# Side-chain requirements of a minibinder against a Xanthomonadales peptidylprolyl isomerase

The target is a peptidylprolyl isomerase from a Xanthomonadales bacterium.

Target sequence: MAIFINKVEISDEEIGREMQYHPAETREGAWHSAAQSLVIRQLLLQQAANNGLSADDALNSSSQQEEAVIDQLLEQDVKVPQADTATCRRFYDTHQESFIDKESGQRRAFDEVHEQIRGYIHTKAMRVAVAEYIKALSFEAEIKGFDL

Starting minibinder sequence: MEKEREREASEELLQKLIRKLKEMMKQSGKMSIEQLLNRIDKVEEMAEKNGLDPKIEHRFRIRIAIALYKAQKRKQ

Structure prediction before any mutation:
Amino acid sequence: MAIFINKVEISDEEIGREMQYHPAETREGAWHSAAQSLVIRQLLLQQAANNGLSADDALNSSSQQEEAVIDQLLEQDVKVPQADTATCRRFYDTHQESFIDKESGQRRAFDEVHEQIRGYIHTKAMRVAVAEYIKALSFEAEIKGFDL
Amino acid sequence: MEKEREREASEELLQKLIRKLKEMMKQSGKMSIEQLLNRIDKVEEMAEKNGLDPKIEHRFRIRIAIALYKAQKRKQ
């Protein structure tokens, strides 16, 4: 039943504590969600350590310190360029109904929504890039006891 | 000293936003992916309107990306 990520154990006690953050219709669903979360966290923490980033004080290591290390890792390793104006304009042209002001019924001009579009596209690209990053880590890792 | 207070204030706002994200993720099993994405998009909009420091906003986007990956894997 124990889970190992590159020979580092994720204990049943850790999973049990994590389950409170993963309400589900069944205990098995909550367990799976909690275990999944801890597996992903461990993959990211191990990669951060490989890059010389670490929550290096185990006695004082908090979830906040580990989250900060993970943030730093992804800031360094996941680069998503900002969408250029042409990309933003294509999005605007293909989603014109999304930019109609409900009160006036008039379409908001591209220049008025350009930054909103750029942010949205960047957000979507970031979500894809992070998913691919985690997937790559999981392919390289030795994971026992859990199918990610 | 003023720079350090601004950093502390921005970090406090980030932690508040992360707590909100964690609460939404606790509810994610009770909603569709589309409903979850809609709520997350609104929180990101609110963070942008409140003038969140760009570097802090980037960190929040990373946290959202991780959370969504977990939610999407659960529903597969």

All structures and binding effects described here are computational predictions, not experimental measurements.

## Helices 3 and 1 of the binder

The first step, p.His58Val, alters a histidine in binder helix 3 that rests against target Glu75. The modelled interface deteriorates sharply, and the starting design remains the baseline, the design against which a mutation is judged. The variant cannot be placed reliably on the target. Valine is short, branched at its β-carbon and a modest helix former, so it may lack reach or disturb the helix.

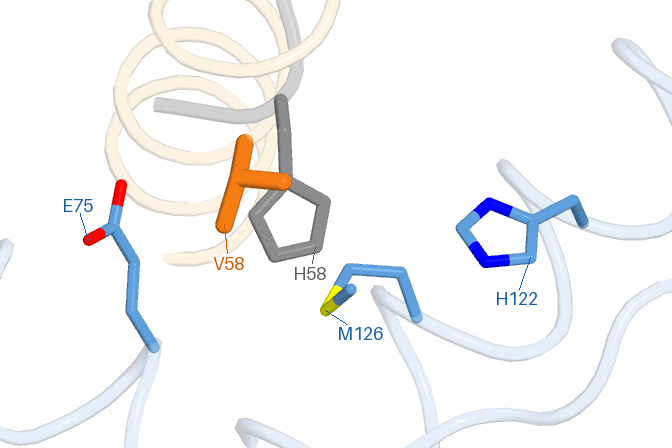
The p.His58Val variant laid onto the earlier pose, with the old side chain in gray, the new one in orange, and target Glu75, His122 and Met126 in blue. These views use one predicted model apiece and draw its polar contacts as dashes; a bond that most other predictions lack is treated as absent in the text.

Further along helix 3, p.Tyr69Phe removes the hydroxyl from a ring that lies against target Ile40, Ala131 and Ile134. Predicted affinity rises, and the mutation enters the baseline. Phe69 keeps these neighbors and also reaches target Lys135. The patch is largely nonpolar, so it probably suits a plain aromatic ring better than one carrying a hydroxyl, which is costly to withdraw from water.

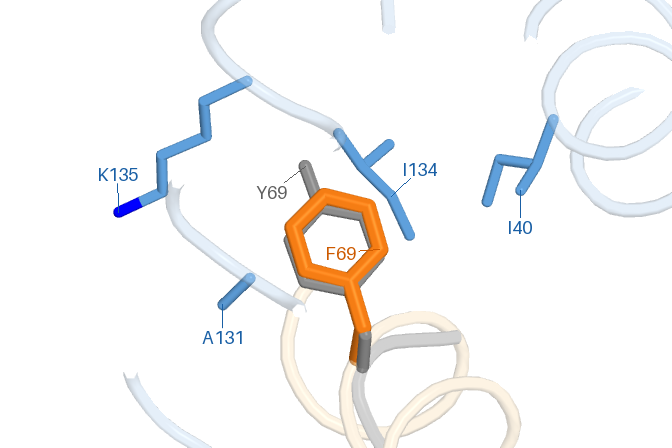
Binder p.Tyr69Phe among target Ile40, Ala131, Ile134 and Lys135.

In helix 1, p.Lys26Arg exchanges one basic residue for another where the lysine touches target Tyr21 and Pro23. Predicted binding is essentially unchanged, and the baseline keeps lysine. The arginine contacts only Tyr21, which suggests that the contact with Pro23 is either minor or easily compensated.

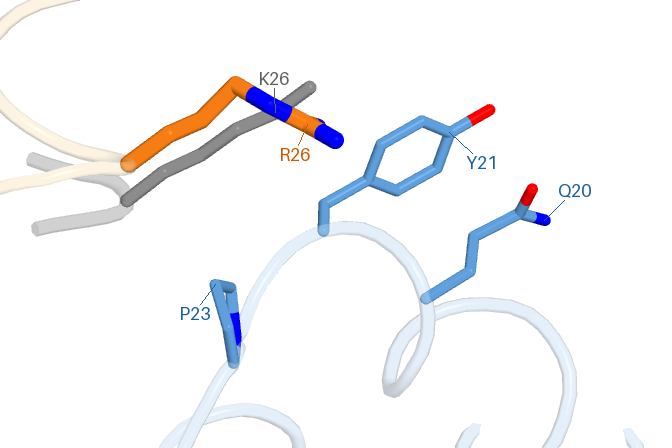
Binder p.Lys26Arg beside target Gln20, Tyr21 and Pro23.

## The binding face of helix 3

The mutation p.Ile66Met replaces a branched side chain that meets target Leu74 with a longer, more flexible one. The variant is predicted to bind far worse and is dropped. No dependable binding geometry emerges, so the methionine's contacts are unknown. Since both residues are hydrophobic, the site appears to depend on the compact shape of isoleucine as well as its nonpolar character.

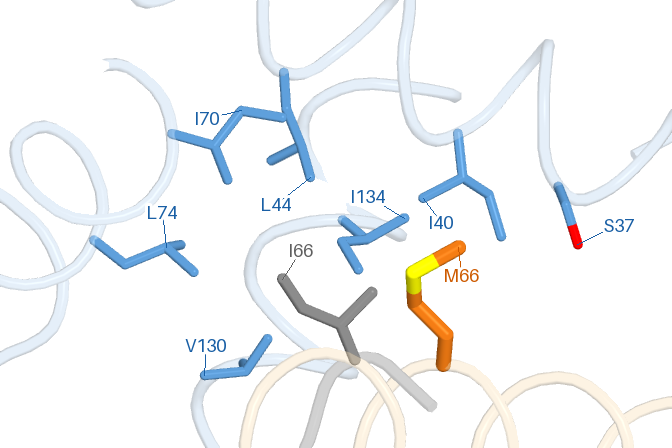
Binder p.Ile66Met with target Ser37, Ile40, Leu44, Ile70, Leu74, Val130 and Ile134.

Binder Arg63 lies along target Glu67 and forms salt bridges with it and with Asp71; p.Arg63Glu reverses its charge. The change is computed to be strongly unfavorable, and arginine stays. The binder adopts a different pose, in which Glu63 has no persistent partner. The likely cause is that a carboxylate facing these acidic residues turns attraction into repulsion.

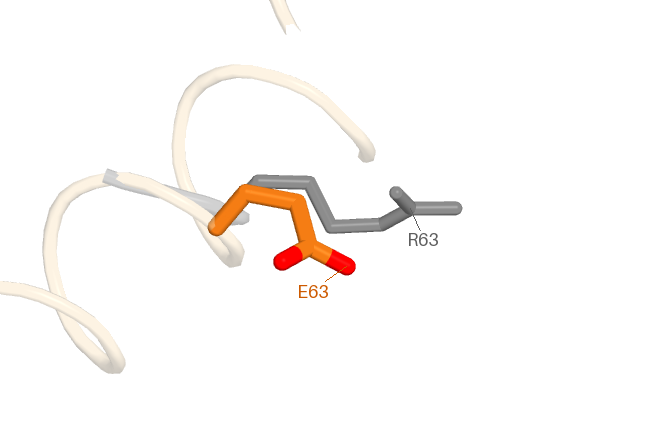
Binder p.Arg63Glu, with the old binder laid onto the new pose and no target residue near enough to draw.

The next step, p.Lys70Asn, shortens a lysine that lies across target Ser37 and Ile40 and hydrogen-bonds to the serine. Predicted affinity falls steeply, leaving the baseline as it was. The position of the variant on the target is uncertain. Asparagine can form hydrogen bonds, but it lacks the long aliphatic stem with which lysine presumably covers Ile40, and it is less at home in a helix.

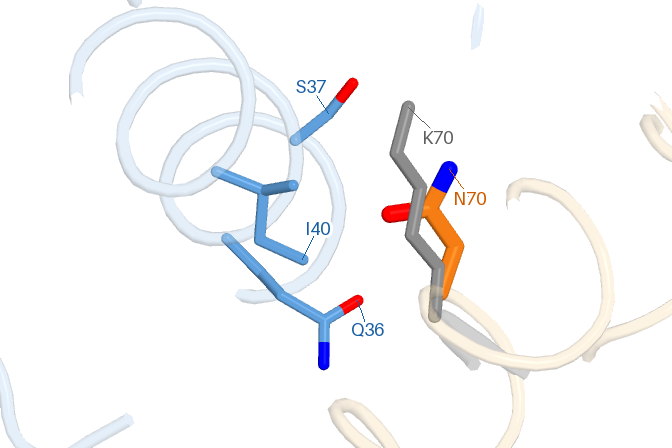
The p.Lys70Asn variant laid onto the earlier pose, near target Gln36, Ser37 and Ile40.

With p.Arg61Met, an uncharged chain takes the place of an arginine that hydrogen-bonds to target His122 and Thr123. The modelled interface deteriorates severely, and the mutation is discarded. This variant also lacks a trustworthy placement. Methionine retains much of the length of arginine but cannot donate hydrogen bonds through its side chain, so the guanidinium group may help to fix helix 3 against the target.

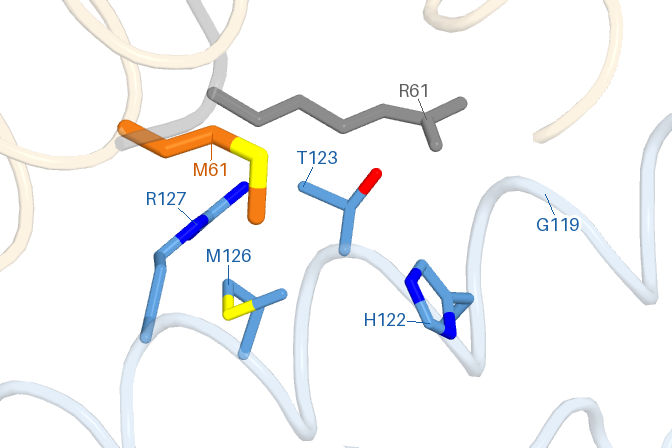
Binder p.Arg61Met with target Gly119, His122, Thr123, Met126 and Arg127.

## Charged and nonpolar contacts of helices 2 and 3

In binder helix 2, p.Asp41Ser removes a carboxylate that pairs with target Arg127. Predicted affinity holds about level, and aspartate is retained. Serine makes no lasting contact with the target. This salt bridge seems dispensable, perhaps because binder Glu44 is also placed to pair with the same arginine.

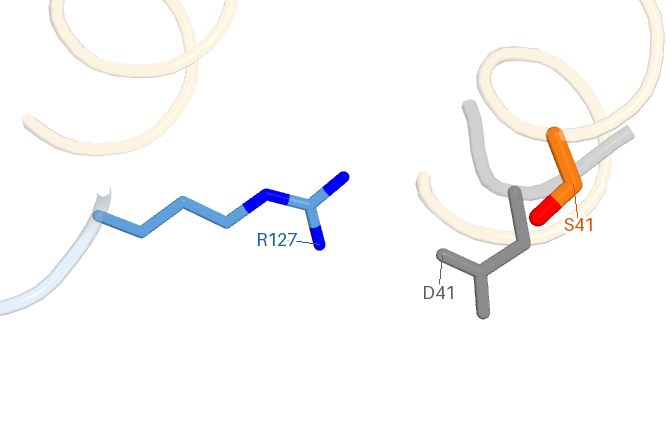
Binder p.Asp41Ser opposite target Arg127.

The mutation p.Lys70Leu puts a branched hydrocarbon in place of the lysine that touches target Ile40 and hydrogen-bonds to Ser37. This variant is predicted to bind worse, though the loss is smaller than with asparagine, and it is not kept. Leucine still meets Ser37 and Ile40 but makes no hydrogen bond, and binder Lys26 loses touch with target Pro23. Nonpolar bulk probably supplies part of what this position needs, while the shorter, branched shape may fit less well.

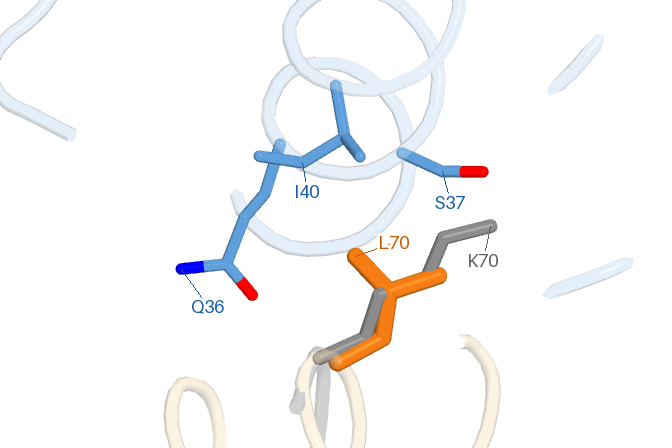
Binder p.Lys70Leu against target Gln36, Ser37 and Ile40.

Binder Ile62, in helix 3, sits against target Leu74 and Glu75, and p.Ile62Arg makes it long and positively charged. The modelled interface improves, and Arg62 joins Phe69 in the baseline. The arginine preserves the old contacts and extends to target Met126, while binder His58 and Arg61 settle against target His122 and Thr123, respectively. Its stem plausibly does the work of isoleucine with greater reach. The acidic surroundings may also favor its charge, although it forms no salt bridge here.

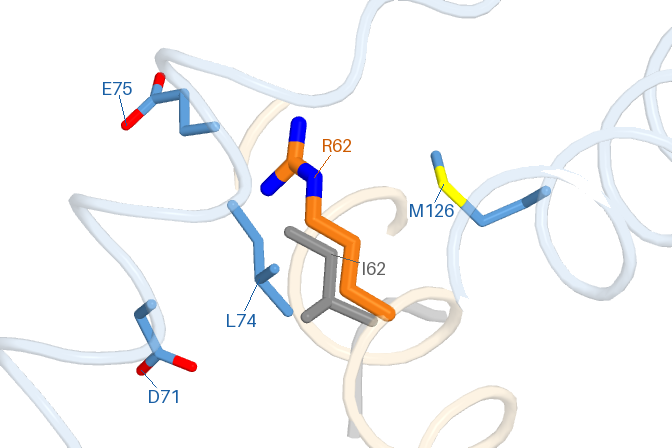
Binder p.Ile62Arg with target Asp71, Leu74, Glu75 and Met126.

On helix 2, p.Leu37Glu introduces an acid where leucine only grazes target Arg127. Predicted affinity rises, and this mutation is also carried forward. Glu37 forms a salt bridge with Arg127, binder Asp41 gains one with target Lys124, and binder Lys70 comes against target Gln36. Hydrogen bonds are lost from binder Arg61 to target Thr123 and from binder Lys73 to the backbone of target Leu148. A better charge match with the basic patch seems to outweigh those losses.

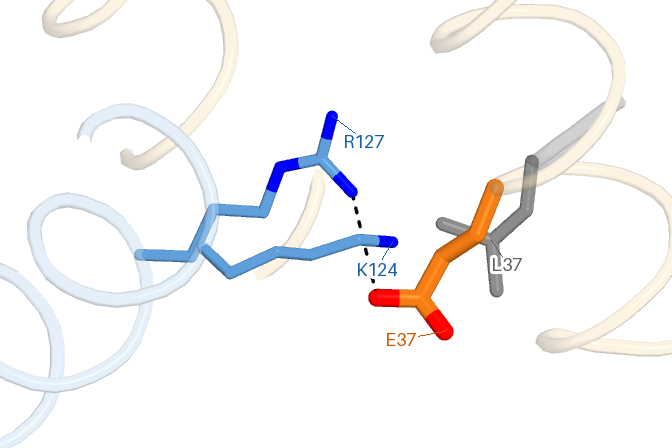
Binder p.Leu37Glu facing target Lys124 and Arg127.

The mutation p.Arg62Tyr places an aromatic ring where arginine spans target Leu74, Glu75 and Met126. It is computed to be unfavorable, so Arg62 remains. Tyrosine keeps those neighbors, adds target Asp71 and hydrogen-bonds to the Glu75 backbone; binder Glu37 and Arg59 also gain contacts. However, binder Glu44 parts from target Thr123, and binder His58 from target His122. The rigid ring may be accommodated only by shifting the binder, so that local gains are paid for elsewhere.

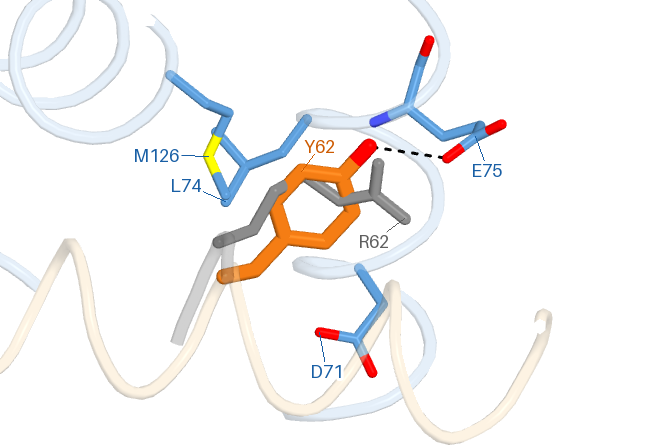
Binder p.Arg62Tyr with target Asp71, Leu74, Glu75 and Met126.

## The target surface from Tyr21 to Ile40

The mutation p.Lys26Arg now recurs on a baseline in which the lysine touches only target Pro23. The predicted effect is again neutral, and lysine stays. This time arginine reaches both Tyr21 and Pro23. Taken with the earlier step, this implies that the exact contacts of a long basic residue here matter little.

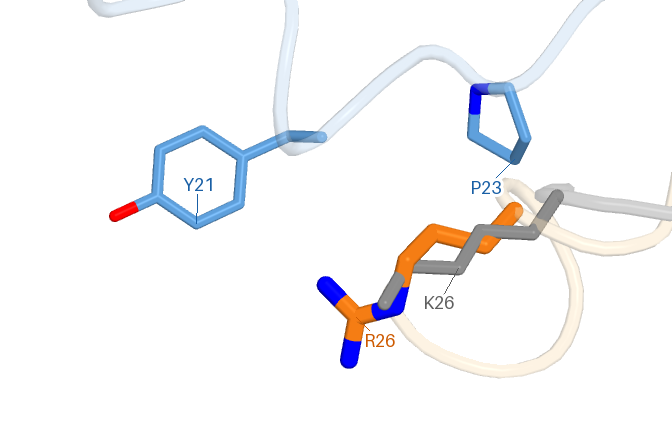
Binder p.Lys26Arg next to target Tyr21 and Pro23.

In the current baseline, binder Lys70 contacts target Gln36, Ser37 and Ile40, with a hydrogen bond to Ser37 and another from its backbone to Gln36. The mutation p.Lys70Met leaves predicted affinity about where it was and is not adopted. Methionine lies against Ser37 and Ile40 without those bonds. Elsewhere, target Asp71 trades its salt bridge with binder Arg63 for one with Arg62, and binder Arg74 loses a hydrogen bond to target Gln36. Alongside asparagine and leucine, this result suggests that a long, unbranched chain matters more here than charge.

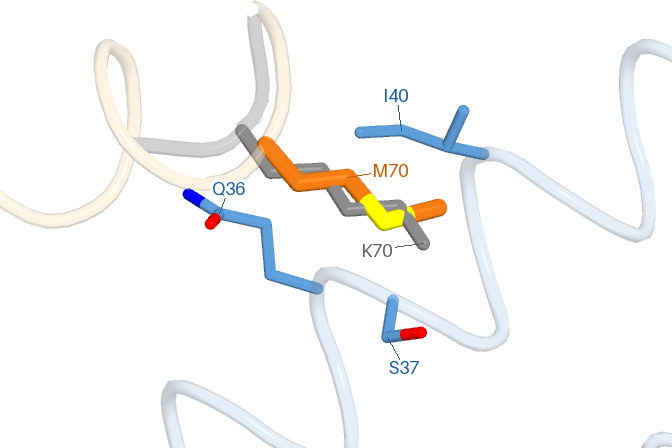
Binder p.Lys70Met against target Gln36, Ser37 and Ile40.

## The target surface from Gln116 to Val130

The helix 2 mutation p.Glu45Tyr enlarges a residue that only brushes target Gln116. The variant is predicted to bind about as well as the baseline, which is retained. Tyrosine makes fuller contact with Gln116, and binder Arg74 leans on target Gln36. Laying a ring against a flexible polar side chain probably offers little net benefit.

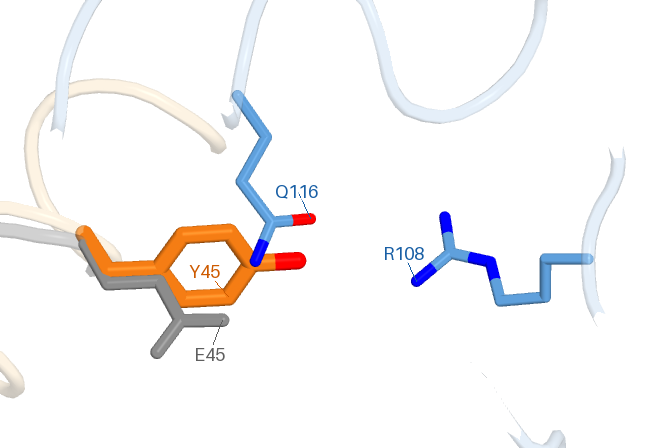
Binder p.Glu45Tyr near target Arg108 and Gln116.

In helix 3, p.Ala65Gly deletes a methyl group nestled among target Met126, Arg127 and Val130. No appreciable change in binding is computed, and alanine is kept. Glycine makes only glancing contact with Arg127 and Val130, while binder Arg61 now meets target Met126 and binder Ile64 meets target Arg127. These neighbors may compensate for the missing methyl group.

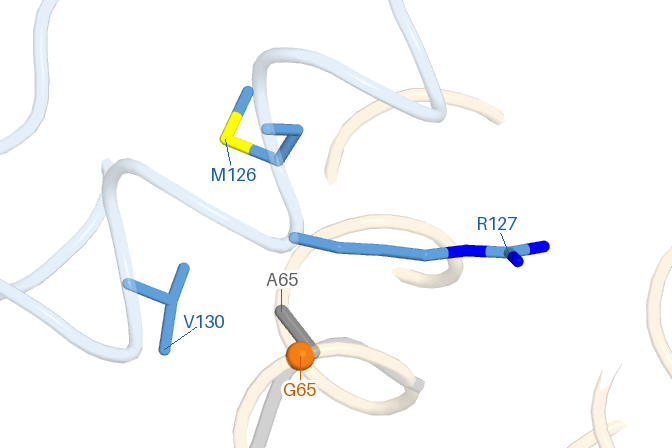
Binder p.Ala65Gly among target Met126, Arg127 and Val130.

Binder Glu44, in helix 2, rests on target Thr123, hydrogen-bonds to it and forms a salt bridge with target Arg127. With p.Glu44Ile, predicted affinity falls sharply, and the baseline stands. Isoleucine scarcely reaches Thr123. Binder Asp41 loses its salt bridges to target Lys124 and Arg127, and binder His58 leaves target His122, although binder Glu37 and Arg61 gain polar contacts. Glu44 therefore appears to organize a wider polar network that a branched hydrocarbon cannot support.

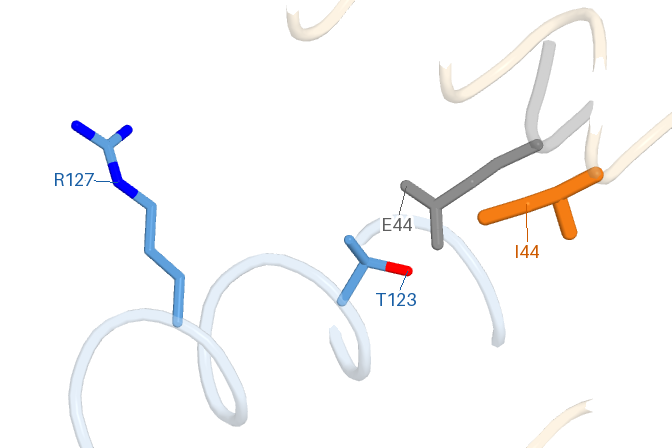
Binder p.Glu44Ile opposite target Thr123 and Arg127.

The mutation p.His58Leu replaces the helix 3 histidine, which now lies against target His122. The modelled interface is neither better nor worse overall, and histidine remains. Leucine only skims target His122 and Met126, and binder Lys70 loses its contacts with target Gln36. The imidazole ring thus seems inessential in this setting. Leucine may be tolerated where valine was not because it suits a helix better, but the baselines differ, and the intervening mutations could also cushion the change.

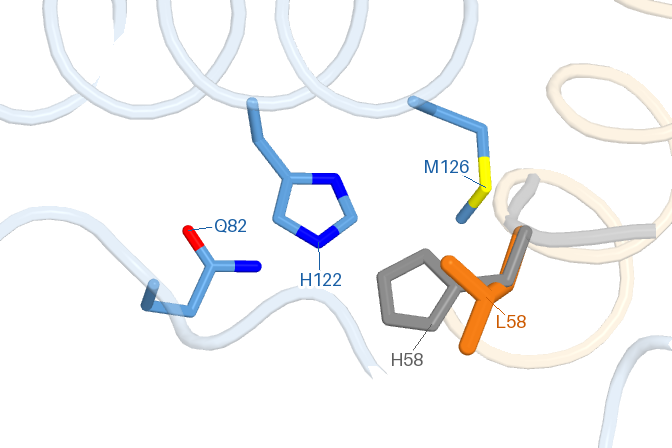
Binder p.His58Leu with target Gln82, His122 and Met126.

## The interface as a whole

The best design overall is p.Leu37Glu + p.Ile62Arg + p.Tyr69Phe. It is predicted to bind far better than the starting design, and its interface is modelled with confidence.

Final sequence: MEKEREREASEELLQKLIRKLKEMMKQSGKMSIEQLENRIDKVEEMAEKNGLDPKIEHRFRRRIAIALFKAQKRKQ

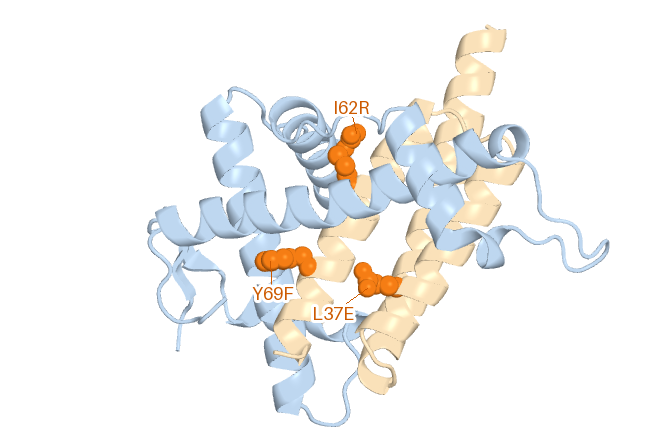
The whole final complex, with the target in pale blue, the binder in pale orange and the side chains that differ from the start as orange spheres.

The predictions favor a binder whose helix 3 lays well-fitted nonpolar groups on the target: isoleucine at position 66 against target Leu74, and phenylalanine at 69 against target Ile40, Ala131 and Ile134. Long, flexible side chains suit the neighboring binder positions, with arginine at 62 reaching target Met126 and lysine or methionine at 70 covering target Ser37 and Ile40.

Around this core, they favor complementary polar groups. Binder Arg63 faces the target's acidic Glu67 and Asp71, and binder Arg61 offers hydrogen bonding near target His122 and Thr123. On helix 2, glutamates at 37 and 44 engage target Arg127, with Glu44 also holding target Thr123. Binder positions 26, 41, 45 and 65 tolerate the mutations tried without benefiting from them.

The predictions argue against an acid at binder position 63, against nonpolar replacements such as isoleucine at 44 or methionine at 61, and against shorter chains at 70. They also disfavor valine at 58, at least in the starting design, methionine at 66, and tyrosine in place of arginine at 62. Added contacts alone do not ensure higher predicted affinity; the favored side chains match the local shape and charge while leaving the network around binder Glu44 intact.